The target is photoactive yellow protein from Hyphomicrobiales, a small bacterial light sensor. The binder is a 63-residue minibinder.

Target sequence: MAFASIDFNAPDLAKRIEQLSQYDLDRLPFGVILLDREGTITFYSETEARQSGYAGSAIGQNFFALSRASGGDDLRARVLKAREAGFVDLEFGWPNDYANPKRELRLRVQSSRQGGVWLFLERDL

Starting binder sequence: SDEEEDAAVEALKEVLEDIAEHEPELPYILVRVPSPRVYRALLRFQRRFRRRFPGRMEVRLQR

The predicted pose of the binder on its target:
Amino acid sequence: MAFASIDFNAPDLAKRIEQLSQYDLDRLPFGVILLDREGTITFYSETEARQSGYAGSAIGQNFFALSRASGGDDLRARVLKAREAGFVDLEFGWPNDYANPKRELRLRVQSSRQGGVWLFLERDL
Amino acid sequence: SDEEEDAAVEALKEVLEDIAEHEPELPYILVRVPSPRVYRALLRFQRRFRRRFPGRMEVRLQR
């Protein structure tokens, strides 16, 4: 029920996401990543795994090391600084998705209740 | 509180300045903020920020 109504553009997206089970998170039409305070991936949705094309196990990996391998070196500083803002809700548009450079990528960064950050990734397919 | 909101504004400014320095090719940044106080502070900052960031920067007040 609530899963079907969750829109990438929702003002309170992180709050809504935090009400979902892992099963529901994995079925969202956009990617979902949770980072702890150190930048370690503690959740990596099935949609993100499929859309990013990442072949390895993401959970337990450091996000900026993963981004570096995909050519996204500068993403790290943005994500880490965003968590310090406390109520951050930042959206960036990249003209080229690192997984498929012909696609645009929308990245949304929001603070997590647990002290890290949520990343939401919607790709123009 | 006002103090928490002011601290958040300063942290957001630091993030945005870091982006302008290291990500000048981003086409846009959208900042969604929860209160009129933070909104007004970021609108004031936006004028200065536009001189350093060639992409579009938008601040949107949300309830």

The site combines a target helix carrying R78, K81, A82 and A85 with a neighbouring strand running from F87 to G93, then W94 and P95. It offers greasy patches, positive charges on the helix, and negative charges at D89 and E91. In the starting binder, helix 1 lies over A85, F87 and F92, while strand 1 pairs with the target strand. The binder's R32 forms salt bridges with D89 and E91.

All structures and binding outcomes here are computed by a prediction model, not measured in the lab. Each design alters the best binder so far, called the parent; the first parent is the starting binder.

## Design 1: L30V

Problem: Binder L30, in strand 1, shares a backbone-to-backbone H-bond with target E91 and rests its side chain there. Is the L30V variant worth pursuing for binding?

Solution: Not for binding; the prediction is essentially unchanged, and the parent stays. V30 keeps the backbone H-bond but loses the side-chain contact, and binder R32 no longer touches R108. The retained strand pairing may explain why the smaller side chain costs little.

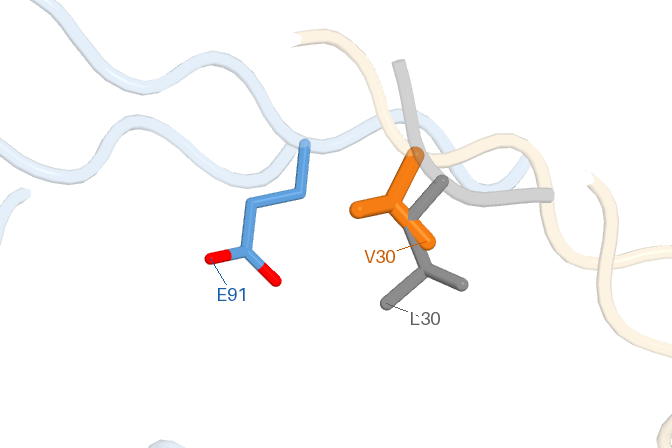
L30V in strand 1 beside target E91, with the old side chain gray, the new one orange and the target blue. Only one of the repeated predictions is pictured each time, with dashes for its possible hydrogen bonds; the discussion ignores those that don't recur across predictions.

## Design 2: H22N, L30T, P34S

Problem: Three substitutions arrive together. Binder H22, in helix 1, only grazes R78; L30 pairs with E91; P34, in a loop, sits against F87. Is this binder improved by H22N, L30T and P34S?

Solution: It appears not; predicted binding worsens, and the parent stays. The model gives no reliable placement, so new contacts cannot be read. All three side chains become small and polar, which may suit the greasy F87 poorly, but the blame cannot be divided.

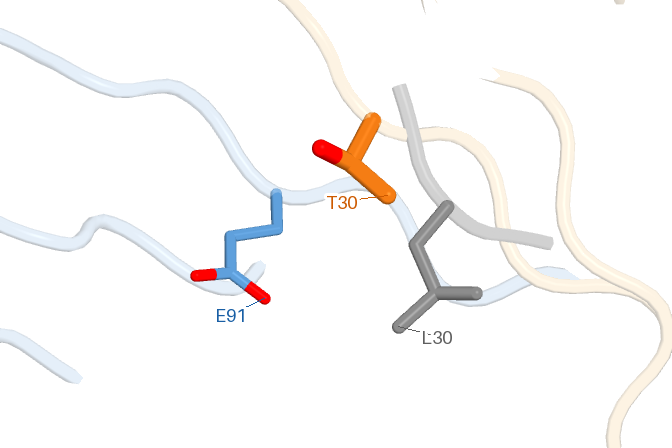
The L30T substitution beside target E91.

## Design 3: A11F, E14Y, H22E

Problem: All three positions lie in helix 1. Binder A11 touches A85, E14 is near K81, and H22 is near R78. What is the net effect on binding when the parent is altered to give the A11F, E14Y, H22E variant?

Solution: A net loss in predicted binding; the parent stays. Again the complex is not placed reliably. Large rings at 11 and 14 may crowd the helix, though nothing here separates the three substitutions.

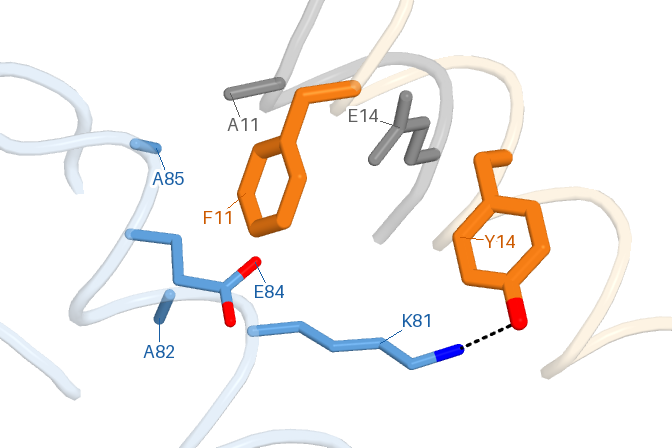
A11F and E14Y near target K81, A82, E84 and A85.

## Design 4: V31L

Problem: Binder V31, in strand 1, rests on target L90. Is the V31L variant worth pursuing for binding?

Solution: Not for binding; it is predicted to be about the same, so the parent stays. L31 still rests on L90, while binder R32 loses its touch on R108. One modest greasy side chain probably substitutes well for another here.

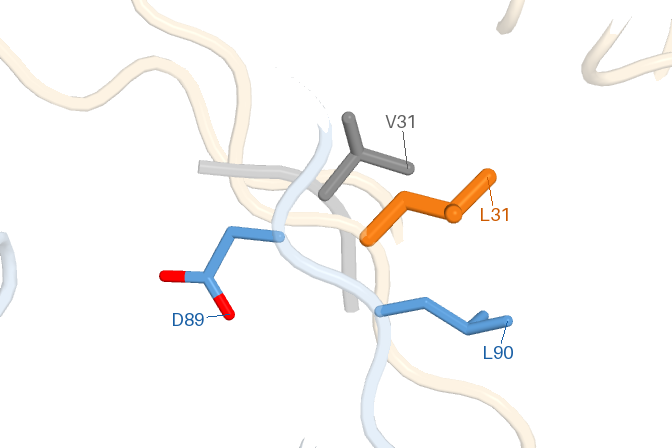
V31L beside target D89 and L90.

## Design 5: P34K

Problem: Binder P34 sits in the loop after strand 1, against target F87. Is this binder improved by P34K?

Solution: It appears not; binding is predicted to worsen, and the parent stays. K34 has no dependable modelled position. The likely cost is losing proline's compact, rigid ring beside F87, although the contacts cannot confirm it.

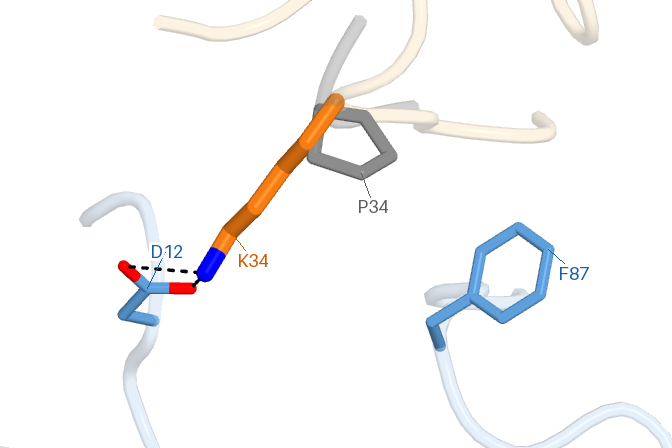
P34K near target D12 and F87.

## Design 6: E23W, E25D, Q62R

Problem: Binder E23, in the loop after helix 1, makes only slight contact with L75 and W94. E25, nearby, has no steady partner, and Q62, near the far end of the chain, touches P11. What is the net effect on binding when the parent is altered to give the E23W, E25D, Q62R variant?

Solution: A large net gain in predicted binding; all three substitutions carry forward. W23 now spreads over F64, R68, G72, L75 and W94. D25 forms a salt bridge with R68. R62 bridges to D89, H-bonds to the backbone of P11 and lies against F87. Added aromatic surface and matched charges plausibly help, but their shares are unknown. Some contacts go: A8 and V38 leave F87, and R32 leaves R108.

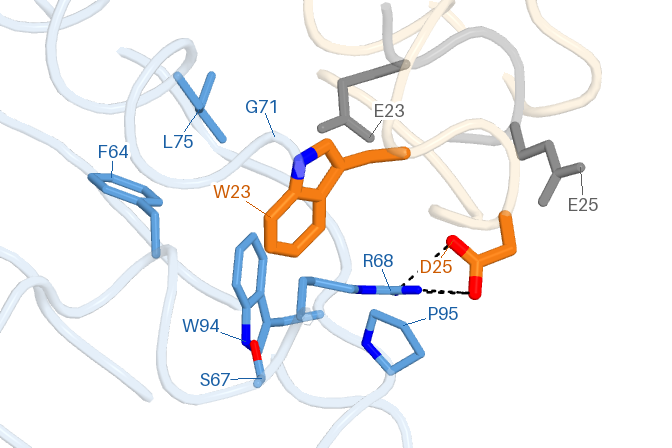
E23W and E25D among target F64, S67, R68, G71, L75, W94 and P95.

## Design 7: E14Q

Problem: In the new parent, binder E14 lies along R78 and forms salt bridges with R78 and K81. Is the E14Q variant worth pursuing for binding?

Solution: Not for binding; the prediction barely moves, and the parent stays. Q14 gives up both salt bridges but still lies along R78 and H-bonds to it. That remaining polar contact may make up for the lost charge.

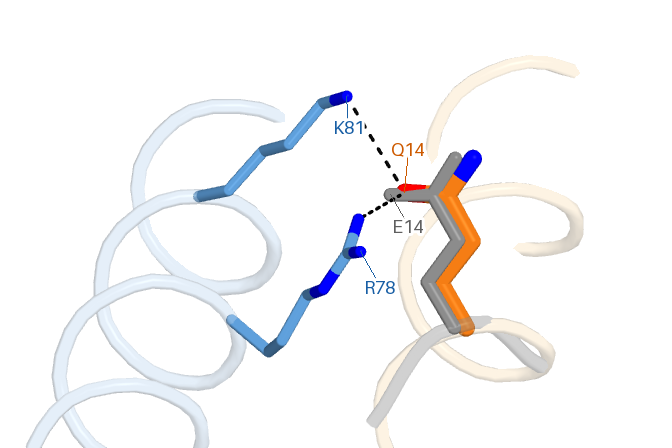
E14Q beside target R78 and K81.

## Design 8: P34I

Problem: Binder P34 still rests against target F87. Is this binder improved by P34I?

Solution: It appears not; predicted binding worsens by a large margin, and the parent stays. No reliable placement emerges. Since isoleucine is also greasy, greasiness alone seems insufficient; proline's rigidity may matter to this loop.

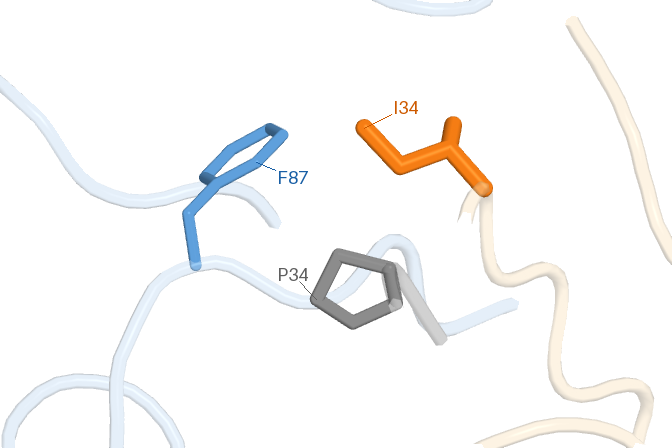
P34I beside target F87.

## Design 9: V31W

Problem: Binder V31 rests on target L90. What is the net effect on binding when the parent is altered to give the V31W variant?

Solution: A large net loss in predicted binding; the parent stays. W31 still touches L90, and helix 1 gains contacts: A8 with A85, L12 with A82, H22 with S70. Binder E14 loses its salt bridge with K81. The contact list does not account for so large a drop, though tryptophan's bulk is a reasonable suspect.

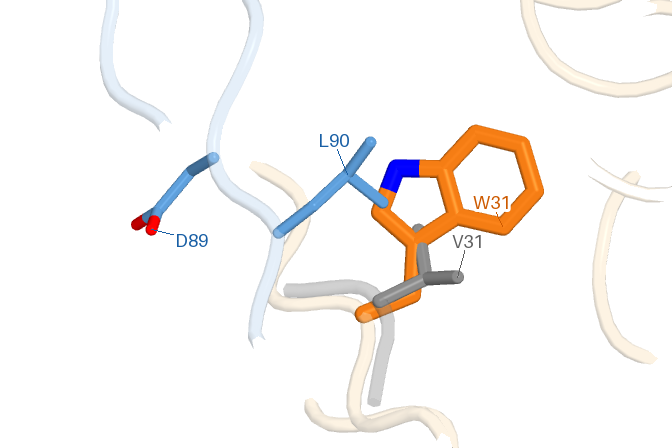
V31W beside target D89 and L90.

## Design 10: L26Y

Problem: Binder L26, in the loop leading into strand 1, nestles among target F92, W94 and P95. Is the L26Y variant worth pursuing for binding?

Solution: No, it is predicted to bind far worse, and the parent stays. Y26 has no trustworthy position. A ring larger than leucine's side chain may not fit this greasy corner.

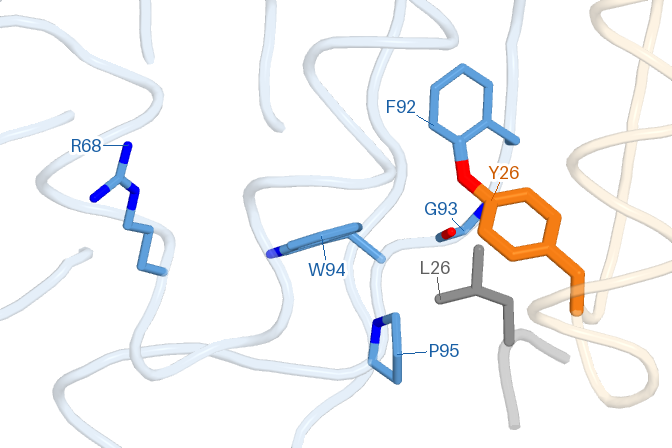
L26Y among target R68, F92, G93, W94 and P95.

## Design 11: E14Y

Problem: Binder E14 holds salt bridges with target R78 and K81. Is this binder improved by E14Y?

Solution: It appears not; binding is predicted to be far worse, and the parent stays. Y14 merely brushes R78, and both salt bridges vanish. A8 gains F87, but R62 loses its H-bond to P11. Unlike glutamine, tyrosine keeps little contact with R78, which may be the problem.

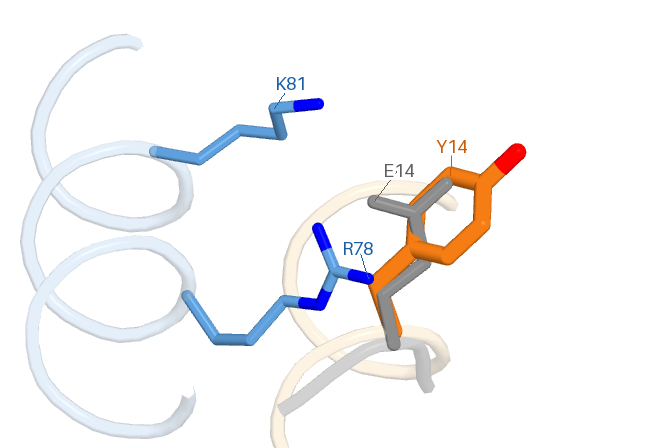
E14Y beside target R78 and K81.

## Design 12: I19V

Problem: Binder I19, on helix 1, touches target L75 in the current parent. What is the net effect on binding when the parent is altered to give the I19V variant?

Solution: A net gain in predicted binding; I19V carries forward. V19 touches both L75 and F92. The slimmer side chain perhaps lets the helix settle better between them.

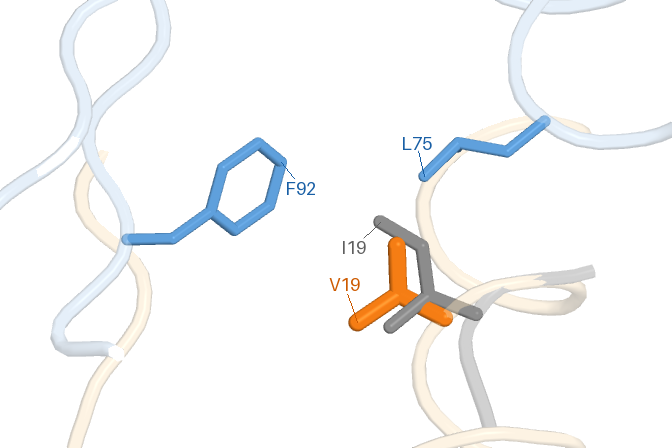
I19V beside target L75 and F92.

## Design 13: L26F

Problem: Binder L26 sits among target F92, W94 and P95. Is the L26F variant worth pursuing for binding?

Solution: No, predicted binding is far worse, and the parent stays. F26 is not placed with confidence. Phenylalanine lacks tyrosine's hydroxyl, so the ring's size or shape is the likelier fault in both.

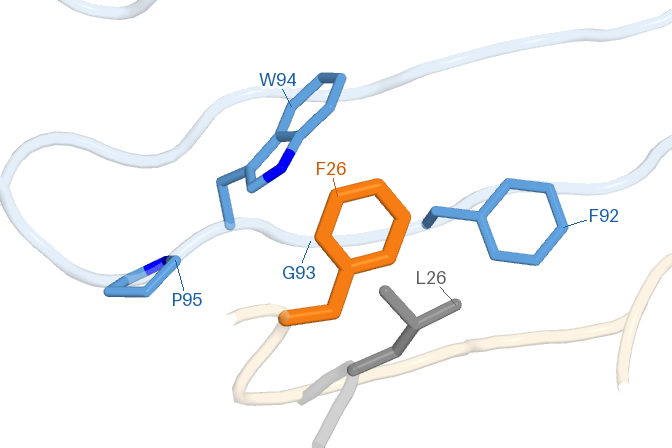
L26F among target F92, G93, W94 and P95.

## Design 14: D18A

Problem: Binder D18, on helix 1, lies against target D74 and R78 and H-bonds to the backbone of L75. Its charge matches that of nearby D74. Is this binder improved by D18A?

Solution: It appears so; predicted binding is better, and D18A carries forward. A18 touches only L75, but E14 gains contact with R78 and K81, and the backbone of H22 H-bonds to R68. W23 leaves A69, and P34 leaves F87. Relief from the like charge at D74 may outweigh the lost H-bond.

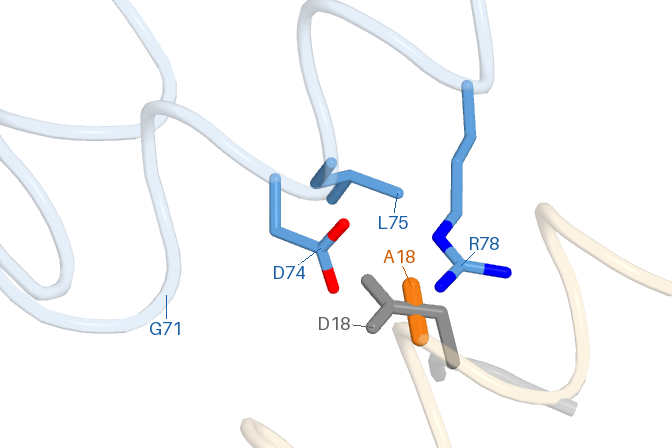
D18A near target G71, D74, L75 and R78.

## Design 15: E14K

Problem: Binder E14 now H-bonds to R78 through its backbone, touches R78 and K81, and forms a salt bridge with K81. What is the net effect on binding when the parent is altered to give the E14K variant?

Solution: A net loss in predicted binding; the parent stays. K14 keeps the backbone H-bond and touches R78, but the salt bridge goes. W23 loses F64 and its H-bond to S67, and H22 loses its H-bond to R68. P34 regains F87. A positive side chain beside R78 and K81 probably repels them.

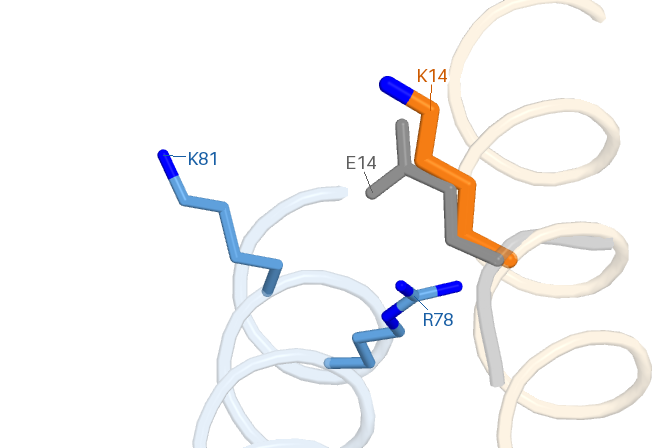
E14K beside target R78 and K81.

## Design 16: A18E, W23D, R62Y

Problem: Binder A18 touches L75. W23 covers F64, S67, R68, G71, L75, W94 and P95, with an H-bond to S67. R62 bridges to D89, H-bonds to the backbone of P11 and touches F87. Is the A18E, W23D, R62Y variant worth pursuing for binding?

Solution: No, it is predicted to bind far worse, and the parent stays. E18 gains a salt bridge with K81, but D23 scarcely meets R78, and Y62 keeps only P11. Elsewhere, Y28 gains an H-bond to R106, while V19 loses L75. Losing the broad tryptophan surface is a likely contributor, but the three effects are not separated.

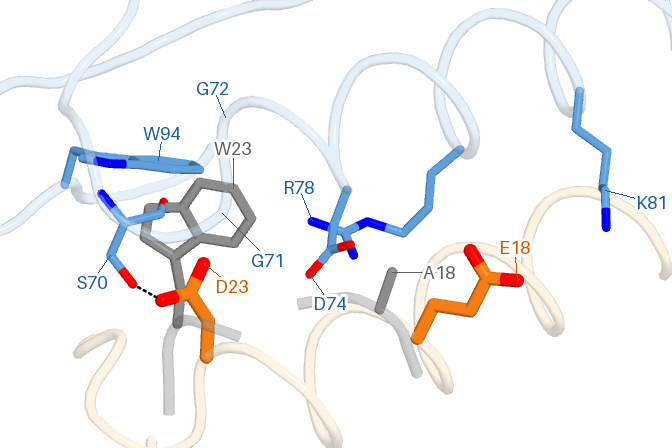
W23D and A18E near target S70, G71, G72, D74, R78, K81 and W94.

## Design 17: A11V, R32V, R62M

Problem: Binder A11 touches K81 and A82. R32 pairs with the target strand at D89 and bridges to D89 and E91, despite R108 nearby. R62 bridges to D89 and H-bonds to P11. Is this binder improved by A11V, R32V and R62M?

Solution: It appears not; predicted binding is far worse, and the parent stays. The variant has no reliable placement. Two arginines facing negative charge disappear at once, a plausible cause, though A11V cannot be cleared.

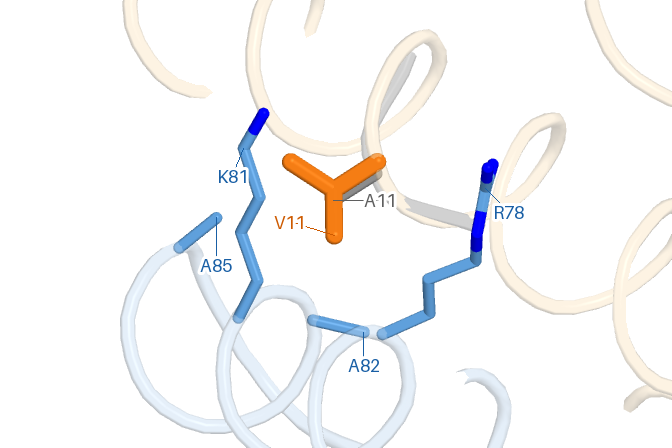
A11V, laid onto the earlier design's pose, near target R78, K81, A82 and A85.

## Design 18: I29T

Problem: Binder I29, in strand 1, rests on target F92. What is the net effect on binding when the parent is altered to give the I29T variant?

Solution: A net loss in predicted binding; the parent stays. T29 still touches F92, but V19 loses L75, and W23 trades its S67 contacts for G72. Threonine's added polarity may suit F92 less well.

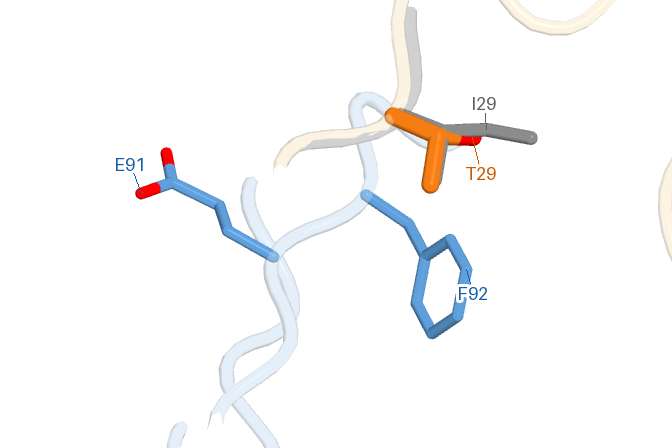
I29T beside target E91 and F92.

## The best design

The best design is the parent left by D18A. It carries E23W, E25D, Q62R, I19V and D18A, and is predicted to bind far better than the starting binder.

Final binder sequence: SDEEEDAAVEALKEVLEAVAEHWPDLPYILVRVPSPRVYRALLRFQRRFRRRFPGRMEVRLRR

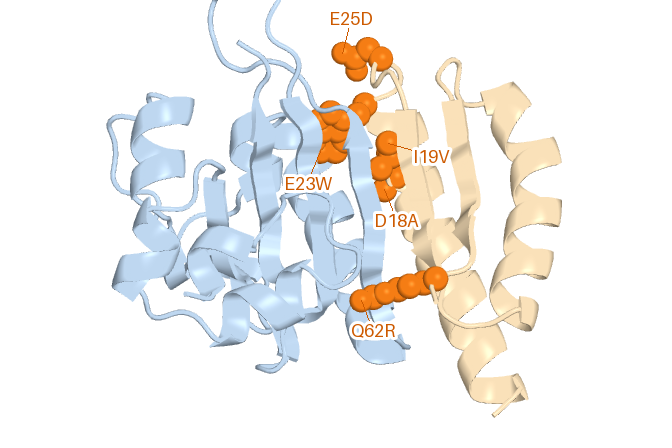
The whole final complex, with the target pale blue, the binder pale orange and the side chains that differ from the start as orange spheres.

## What this target wants from a binder

The predictions favor a broad aromatic at binder position 23, over F64, R68, L75 and W94, with a negative residue at 25 facing R68 and a positive one at 62 facing D89. These three arrived together, so their separate worth remains open. R32 also answers D89 and E91, but was tested only in company.

On helix 1, the predictions favor small, uncharged alanine at 18 over aspartate near D74, and valine over isoleucine at 19. Position 14 does well with glutamate or glutamine beside R78 and K81; lysine and tyrosine fare worse. Larger residues at 11 appear only in losing combinations, so caution there is provisional.

In strand 1, modest greasy side chains suit 29 and 31: threonine at 29 and tryptophan at 31 are both predicted to weaken binding. Position 30 tolerates leucine or valine while its backbone pairs with E91. Leucine is preferred at 26, where both aromatic rings fail badly in the predictions. Proline is best kept at 34, since lysine and isoleucine each cost predicted binding, even though its contact with F87 comes and goes.